Designing a minibinder against a Streptomycetaceae methyltransferase

The target is a methyltransferase type 11 domain-containing protein from Streptomycetaceae.

Target sequence: MAEARRVLCPGGRIVLVGQDWDAVMVDSDDAELTRTIVHARADLLSAPRAGRQYRNLLLNGGFDDVTVEVHTSVFTDPAMLALPTMLVERACTSGAVGRDQADEWLAEQRRRAEADRFLIALPFFVAAASA

Starting binder: SKIDIKNLPIGGYDFLIIIYDPDKDVLILIQAENVKFKFDDDDGKIEIEVDDDDDEAKVFAFLLKSILEYVFKKYGFNASASIRFR

Computed backbone of the complex, before any changes:
């Protein structure tokens, strides 16, 4: 926080932005397996939920007018099949899901994309304050 | 406007992308995966560069573009983001 204060004049604004990998939304007929996949990949990261702490960081830093909101990016383009592919591959290689489960789950996602029924969403925490 | 890449550790988290507008006195810090981009300060354009065969990098590029467009609009930056596939 001290480095950010050196850049800002009194009344200047700071904004902290970060995605929440524990809260990735993937439309799927298998909600339980989807939760397992999402959480297994998030568990491989050092700070998958860091955005949830941004308000505390700003308050503890002595900033004023602290606000927080969530902006959720939604993707329906088949090019973003790369996201569930990454999630399930990491969940599978970590041992959280079996290869057959992973293959079937990803096959559903591909069928959804072919039918224009694919949807994923990722929330970003956006916290703001005054110096 | 200035856009820079450096690690800024706050509360044990690394903020990788730093956006500062001295006219508005606004500092935006983004936690992001390590992506390659070019910034044209004169035009206010960020071009996110990704290899067409790197699927994970594509994910991070799409996510970064989405959040950059949102924050640019929300905080009144005259800037834009695009993705270049190589």
């Amino acid at each position: 926080m001290a480095e950010a204060r050196r850049v800002l004049c009194p009344g200047g604004r700071i904004v902290l932005v970060g995605q929440d990998w524990d809260a990735v939304m993937v439309d799927s007929d298998d909600a339980e397996l989807t939760r397992t996949i999402v959480h297994a990949r998030a568990d491989l990261l050092s700070a998958p939920r860091a955005g949830r702490q941004y308000r505390n960081l700003l308050l503890n830093g002595g900033f004023d007018d602290v606000t927080v909101e969530v902006h959720t990016s939604v993707f329906t383009d088949p090019a973003m099949l790369a996201l569930p592919t990454m999630l399930v591959e990491r969940a599978c290689t970590s041992g959280a899901v079996g290869r057959d489960q992973a293959d079937e789950w990803l096959a559903e996602q591909r069928r959804r994309a072919e039918a224009d029924r694919f949807l994923i969403a990722l929330p970003f925490f956006v916290a703001a304050a005054s110096a | 406007s200035k856009i820079d890449i450096k690690n800024l550790p706050i509360g044990g988290y690394d903020f990788l992308i730093i956006i500062y507008d001295p006219d508005k006195d606004v500092l935006i810090l983004i936690q992001a995966e390590n992506v390659k981009f070019k910034f044209d300060d004169d035009d206010g354009k960020i071009e996110i560069e990704v290899d067409d065969d790197d699927d994970e990098a594509k994910v991070f590029a799409f996510l970064l573009k989405s959040i950059l467009e949102y924050v640019f609009k929300k905080y009144g930056f005259n800037a834009s983001a695009s993705i270049r596939f190589r």

All structures and binding outcomes here are computed predictions, and none has been measured.

What happens when the binder takes Ile10Val and Tyr20Glu? Ile10 touches the target's Met1, and Tyr20 rests against its Val7. The design scores about level with the starting binder, which remains the incumbent. Valine still reaches Met1, while glutamate finds no lasting partner, so the Val7 contact seems dispensable.

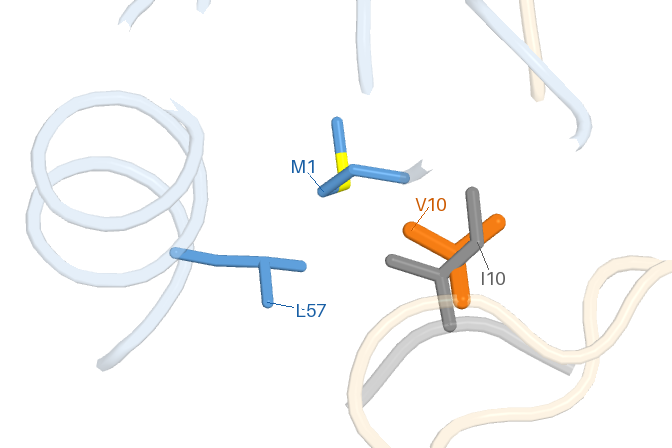
Ile10Val near target Met1 and Leu57, with the old side chain gray, the new one orange and target residues blue. These views use one predicted model apiece and draw its polar contacts as dashes; a bond that most other predictions lack is treated as absent in the text.

How about Val26Ile with Val59Ala? Val26, on the binder strand that pairs with the target's sheet, touches target Arg13, while Val59, in the binder's helix, meets target Ala82 and Leu83. This design scores above the incumbent and replaces it. Ile26 adds target Val15, Ala59 keeps Leu83, and binder Asp55 now meets target Ala82 and Thr85. Fuller packing on the strand or a closer fit of the helix could be responsible.

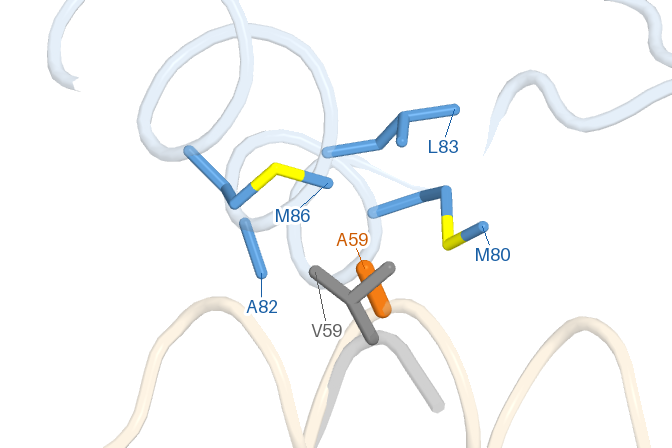
Val59Ala with target Met80, Ala82, Leu83 and Met86.

Can Leu29Lys, Phe62Arg and Leu63Asn go in together? Leu29 makes backbone hydrogen bonds to target Val15 and Val17 and touches Leu16. In the helix, Phe62 covers target Ala79 and Met80, and Leu63 sits among Trp21, Phe75, Met80 and Leu122. The result scores below the incumbent. The binder shifts, Lys29 loses the strand pairing, Arg62 keeps only Met80, and Asn63 hydrogen-bonds to target Gln19. Three polar replacements probably suit these greasy surfaces poorly.

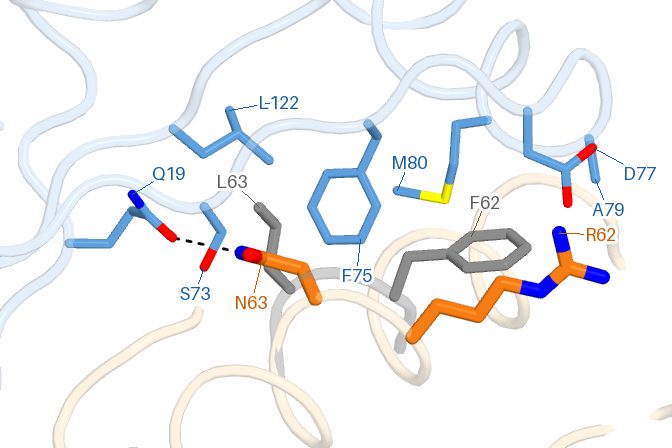
Leu63Asn and Phe62Arg with target Gln19, Phe75, Ala79, Met80 and Leu122.

What does trimming with Leu27Ala and Ala61Gly do? Leu27 lies against target Ala4 and Leu8 and pairs through its backbone with Arg13 and Val15. Ala61 has no regular target contact. The score hardly moves, and neither change is kept. Ala27 gives up the side-chain packing but holds the backbone bonds, which may be the more important part.

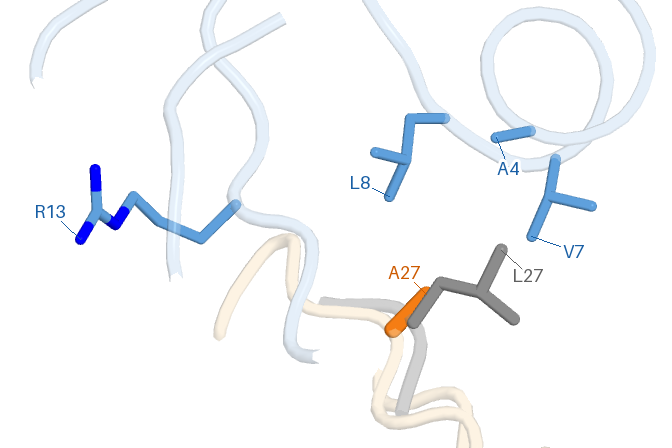
Leu27Ala with target Ala4, Val7, Leu8 and Arg13.

How does the binder respond to Ile28Met and Gln31Lys? Ile28 touches target Val15, and Gln31, just past the pairing strand, hydrogen-bonds to the backbone of target Val17 and to Tyr54. It scores far below the incumbent. The binder adopts a different pose, with neither new residue holding the target. Losing a strand-friendly branched side chain or adding a charge could upset the pairing, but the two effects cannot be separated.

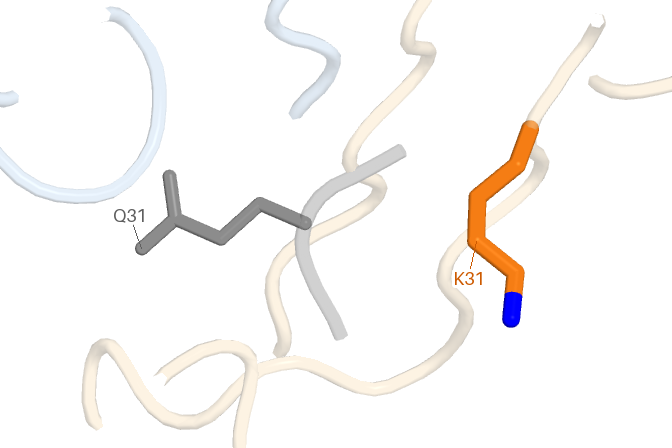
Gln31Lys, with the old binder laid onto the new pose and no target residue close enough to draw.

What if Leu27Ala comes with Ile67Arg and Tyr75Phe? Leu27 covers target Ala4 and Leu8, while in the helix Ile67 touches target Val17, Gln19 and Phe124, and Tyr75 touches Val15. The combination scores below the incumbent. In a shifted pose, Ala27 keeps only its backbone bonds, Arg67 reaches only Phe124, and Phe75 adds target Val126 and Ala128. Thinner packing on both strand and helix may let the binder slip.

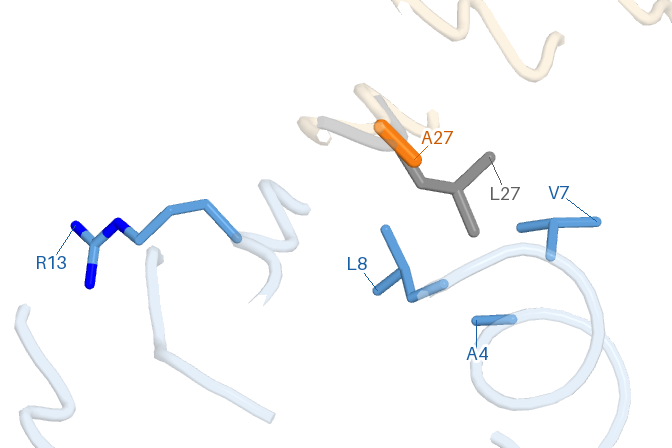
Leu27Ala beside target Ala4, Val7, Leu8 and Arg13.

Does it matter if Leu63Asn is paired with Ser82Ala? Binder Leu63 fills the patch around target Trp21, Phe75, Met80 and Leu122, and binder Ser82 has no steady contact. The design ties roughly with the incumbent, which stays. Asn63 retains Leu122 and hydrogen-bonds to target Gln19, perhaps offsetting the lost packing. The earlier drop involving this change therefore more likely needed its companions.

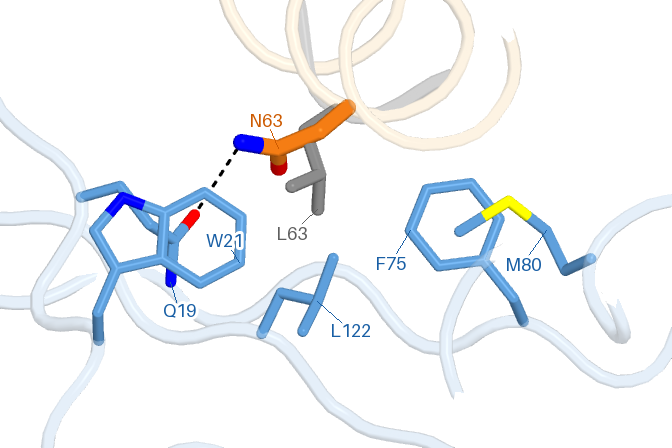
Leu63Asn with target Gln19, Trp21, Phe75, Met80 and Leu122.

What comes of Tyr13Lys and Tyr75Phe? Binder Tyr13 lies across target Ala47, Ala50 and Leu57, and Tyr75 meets target Val15. The two designs score much alike, so the incumbent holds. Lys13 loses that packing and sits near the like-charged target Arg90, while Phe75 adds Val126. The contacts do not readily explain why this costs so little.

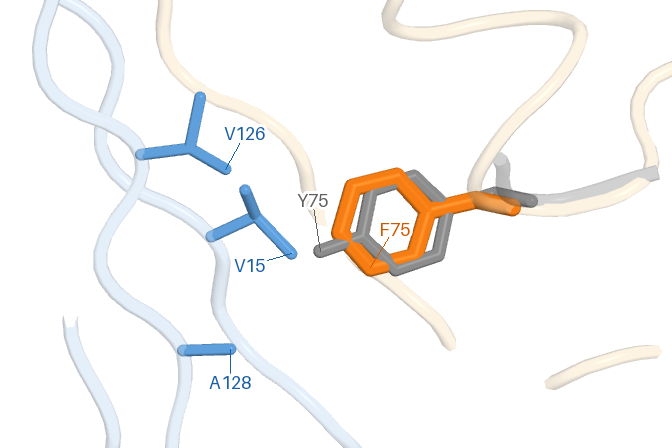
Tyr75Phe with target Val15, Val126 and Ala128.

What do two tyrosines, Leu29Tyr and Phe60Tyr, bring? Leu29 pairs with the target strand and touches its Leu16, whereas Phe60 only grazes target Gln19. The score is essentially unchanged, and both are set aside. Tyr29 preserves the pairing and adds target Ile14. Tyr60 meets target Trp21 and hydrogen-bonds to Arg41, but binder Glu56 loses its salt bridge to that arginine, so gains and losses may cancel.

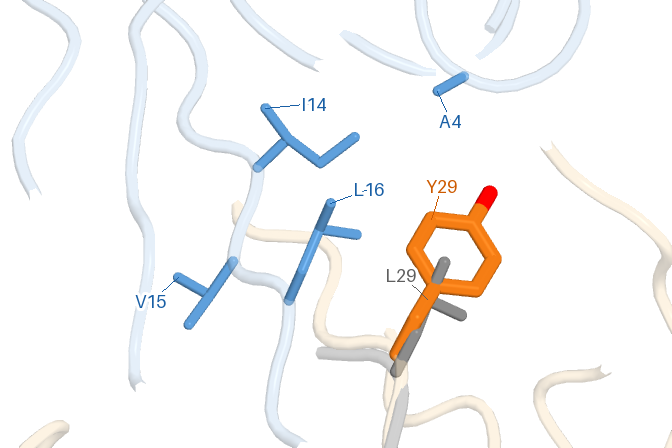
Leu29Tyr with target Ala4, Ile14, Val15 and Leu16.

How do Leu29Lys and Phe62Arg fare alongside Asp40Asn? Leu29 holds the target strand at Val15 to Val17, Phe62 covers target Ala79 and Met80, and Asp40 is away from the interface. This design lands below the incumbent. The pose is different, with Lys29 detached and Arg62 touching only Met80. Since Asn40 contacts nothing on the target either, the new positive charges are the likelier cause.

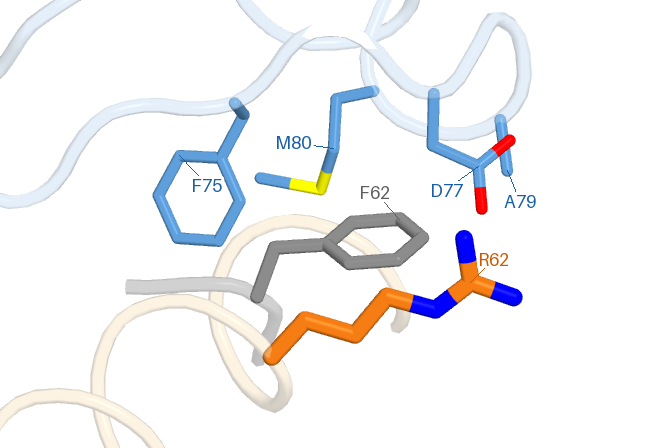
Phe62Arg with target Phe75, Asp77, Ala79 and Met80.

What is the effect of Phe15Ile, Asp25Tyr and Ile67Glu? Phe15 touches target Leu16 and Tyr54, Asp25 meets target Gly12 and pairs with the Arg13 backbone, and Ile67 rests on target Val17, Gln19 and Phe124. The score falls below the incumbent's. Ile15 loses its partners, Tyr25 merely brushes Arg13, and Glu67 hydrogen-bonds to Gln19 but leaves Val17. Any of these losses could contribute.

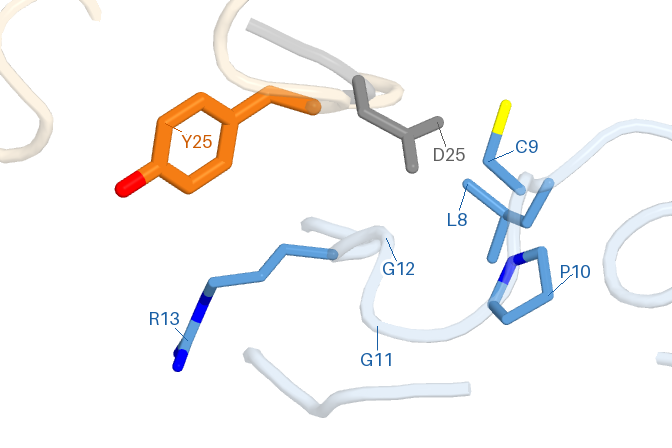
Asp25Tyr with target Leu8, Cys9, Gly12 and Arg13.

And Gly11Ser with Asp25Gly? Gly11, in a binder loop, is just within reach of target Leu57, while Asp25 starts the pairing at target Arg13. The pair scores below the incumbent. The binder shifts, Ser11 makes only glancing contacts, and Gly25 lets go. Both replacements of Asp25 lose its backbone bond, suggesting that it helps secure this end of the strand, though neither is tested alone.

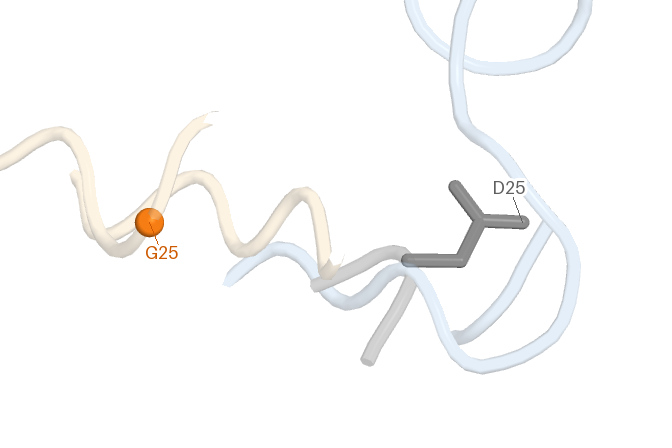
Asp25Gly, with the old binder laid onto the new pose and no target residue near enough to show.

Where do Tyr13Val, Glu56Lys and Leu63Val lead? Tyr13 spans target Ala47, Ala50 and Leu57, Glu56 forms salt bridges with target Arg41 and Arg90, and Leu63 sits by target Trp21, Phe75, Met80 and Leu122. The design scores on a par with the incumbent and is not kept. Val13 retains Ala50, Val63 touches Gln19, Phe75 and Leu122, and Lys56 faces Arg90 with a like charge. Those salt bridges apparently contribute little.

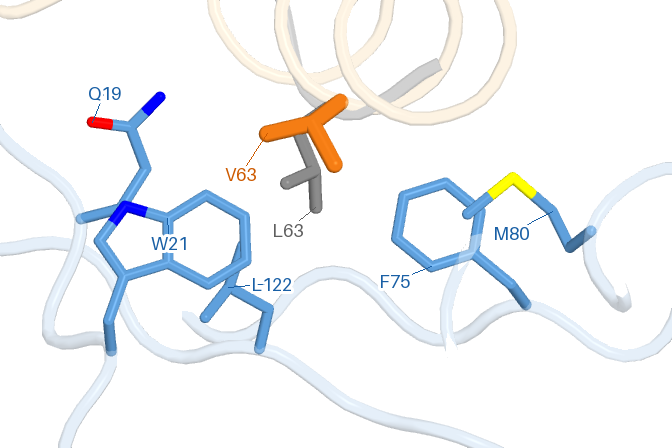
Leu63Val with target Gln19, Trp21, Phe75, Met80 and Leu122.

What about Pro9Lys, Phe60His and Ile67Arg? Pro9 has no steady target contact, Phe60 skims target Gln19, and Ile67 touches target Val17, Gln19 and Phe124. This design scores above the incumbent, and all three changes carry forward. Lys9 stays clear of the target, His60 meets Trp21, and Arg67 keeps the isoleucine's partners while hydrogen-bonding to Gln19. Binder Tyr13 also gains target Gln53 and Tyr54. Arginine's long stem and polar tip may suit this mixed surface, but it appeared in a lower-scoring design too, so no single change earns the credit.

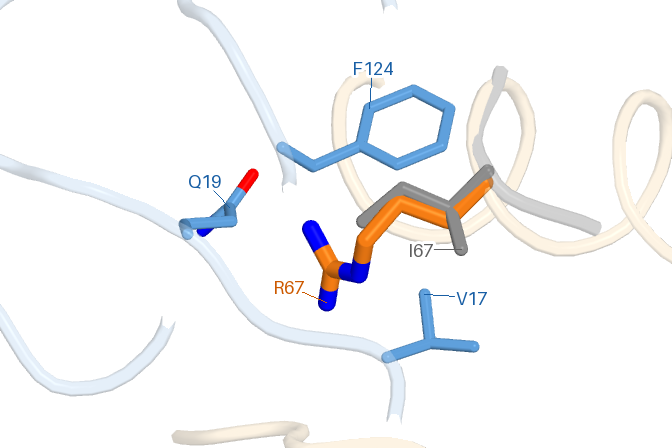
Ile67Arg with target Val17, Gln19 and Phe124.

How does the new incumbent take Leu27Ala, Leu29Lys and Tyr70Phe? The leucines pair with the target strand and touch its Ala4, Leu8 and Leu16. Tyr70 hydrogen-bonds to target Glu69 and lies on His71, Phe124 and Val126. The changed design scores below it. The pose shifts and both strand positions disengage, while Phe70 keeps the packing without the hydrogen bond. The lost pairing looks like the larger problem.

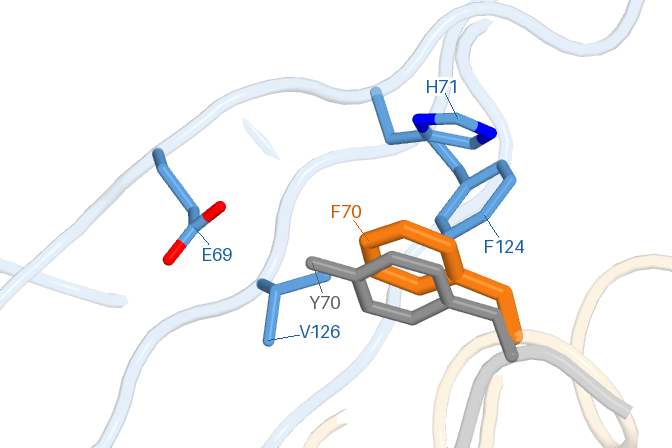
Tyr70Phe with target Glu69, His71, Phe124 and Val126.

What if Leu27Ala and Leu29Lys come with Leu63Asn instead? The strand leucines cover target Ala4, Leu8 and Leu16, and Leu63 touches target Gln19, Trp21, Phe75, Met80 and Leu122. The score comes in below the incumbent's. Here the pairing survives, with Lys29 lying against target Leu8, Ile14 and Leu16, and Asn63 bonding to Gln19. A charge among nonpolar residues is a plausible cost, especially as the other two changes were tolerated separately in the previous incumbent.

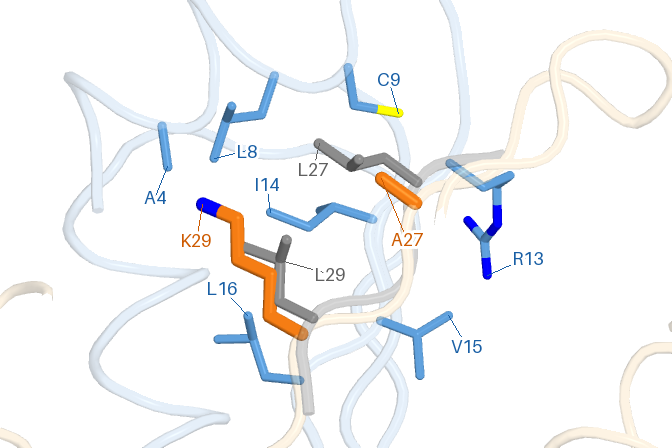
Leu29Lys and Leu27Ala with target Ala4, Leu8, Ile14, Val15 and Leu16.

What does Leu27Ala do with Phe62Arg as its only partner? Leu27 touches target Ala4 and Leu8, and Phe62 now covers target Phe75, Ala79 and Met80. The design ranks below the incumbent. Ala27 keeps Leu8 and its backbone bonds, while Arg62 leaves Phe75 and Ala79 and forms a salt bridge with target Asp77. That bridge probably cannot replace the ring's packing, although Ala27 may share the blame.

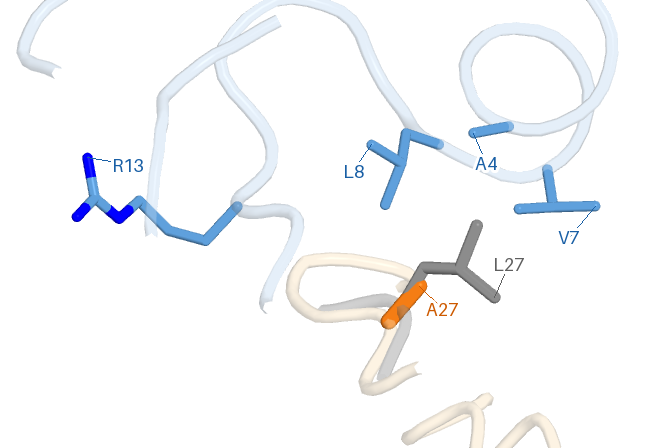
Leu27Ala near target Ala4, Val7, Leu8 and Arg13.

How does a combination of Ile18Lys, Leu29Lys and Phe62Arg score? Ile18 has no regular target contact, Leu29 sits on target Leu16, and Phe62 on target Phe75, Ala79 and Met80. It comes out below the incumbent. Both lysines form salt bridges with target Glu3, Arg62 forms one with Asp77, and the strand stays paired. Such exposed charge pairs may not repay the loss of nonpolar side chains.

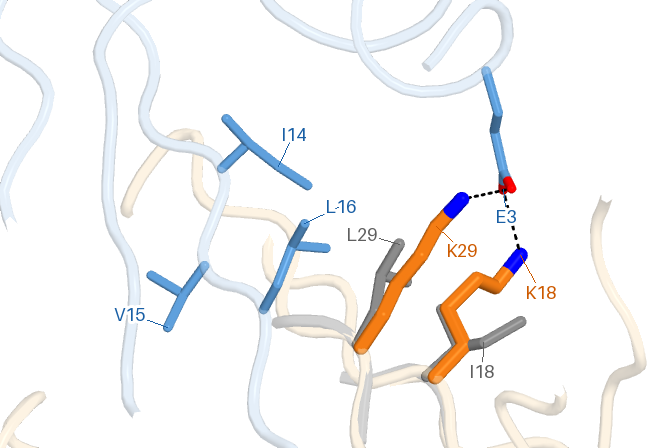
Leu29Lys and Ile18Lys with target Glu3, Ile14, Val15 and Leu16.

What follows from swapping helix rings through Phe62Leu, Tyr70Arg and Tyr75Leu? Phe62 covers target Phe75, Ala79 and Met80, Tyr70 meets target Glu69, His71, Phe124 and Val126, and Tyr75 touches target Val15. The outcome is a score below the incumbent's. Leu62 keeps only Met80, Arg70 loses Glu69 and Val126, and Leu75 no longer reaches the target. Broad aromatic faces seem to cover this surface more fully.

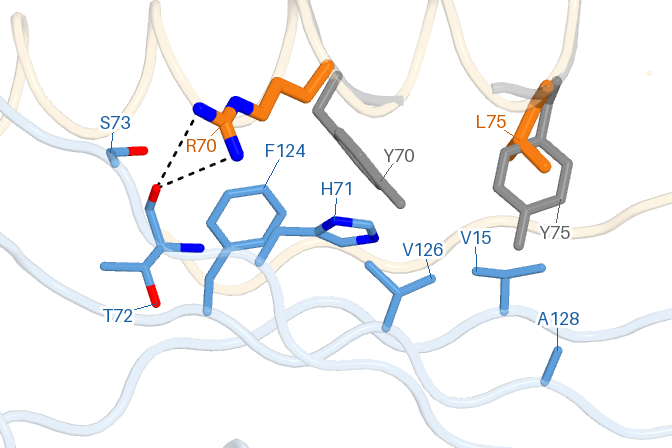
Tyr70Arg and Tyr75Leu with target Val15, His71, Phe124 and Val126.

The best design overall carries Pro9Lys, Val26Ile, Val59Ala, Phe60His and Ile67Arg. It scores above the starting binder, and its interface is predicted with confidence.

Final binder: SKIDIKNLKIGGYDFLIIIYDPDKDILILIQAENVKFKFDDDDGKIEIEVDDDDDEAKAHAFLLKSRLEYVFKKYGFNASASIRFR

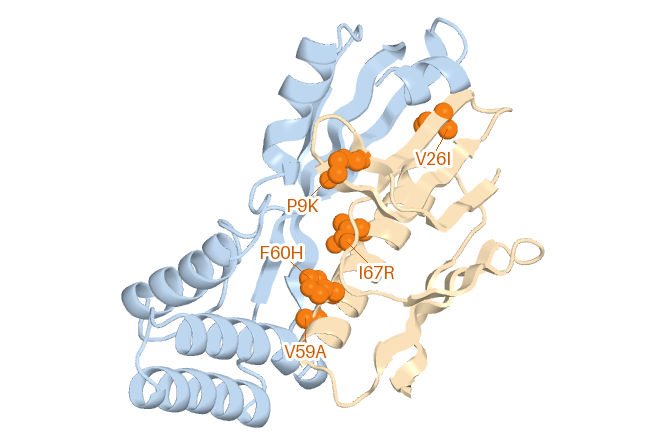
The whole final complex, with the target pale blue, the binder pale orange and side chains that differ from the start as orange spheres.

The predictions favor a binder whose residues 25 to 31 pair with the target strand from Arg13 to Val17. That means Asp25 and Gln31 at the ends, branched nonpolar side chains at 26 and 28, and leucine or tyrosine at 29. Alanine at 27 is tolerated once but otherwise appears in lower-scoring designs, so leucine is safer. Nearby, binder Phe15 covers target Leu16 and Tyr54.

On the helix, the predictions favor phenylalanine at 62 against target Phe75, Ala79 and Met80, with aromatic rings at 70 and 75 over the target's sheet. Alanine at 59, histidine at 60 and arginine at 67 work in combination, while binder positions 13, 56 and 63 look more forgiving. The things to avoid are disturbing the strand pairing and putting positive charges at 29 or 62. Those charges are never tested alone, but every design carrying either scores below its incumbent, even when new salt bridges form.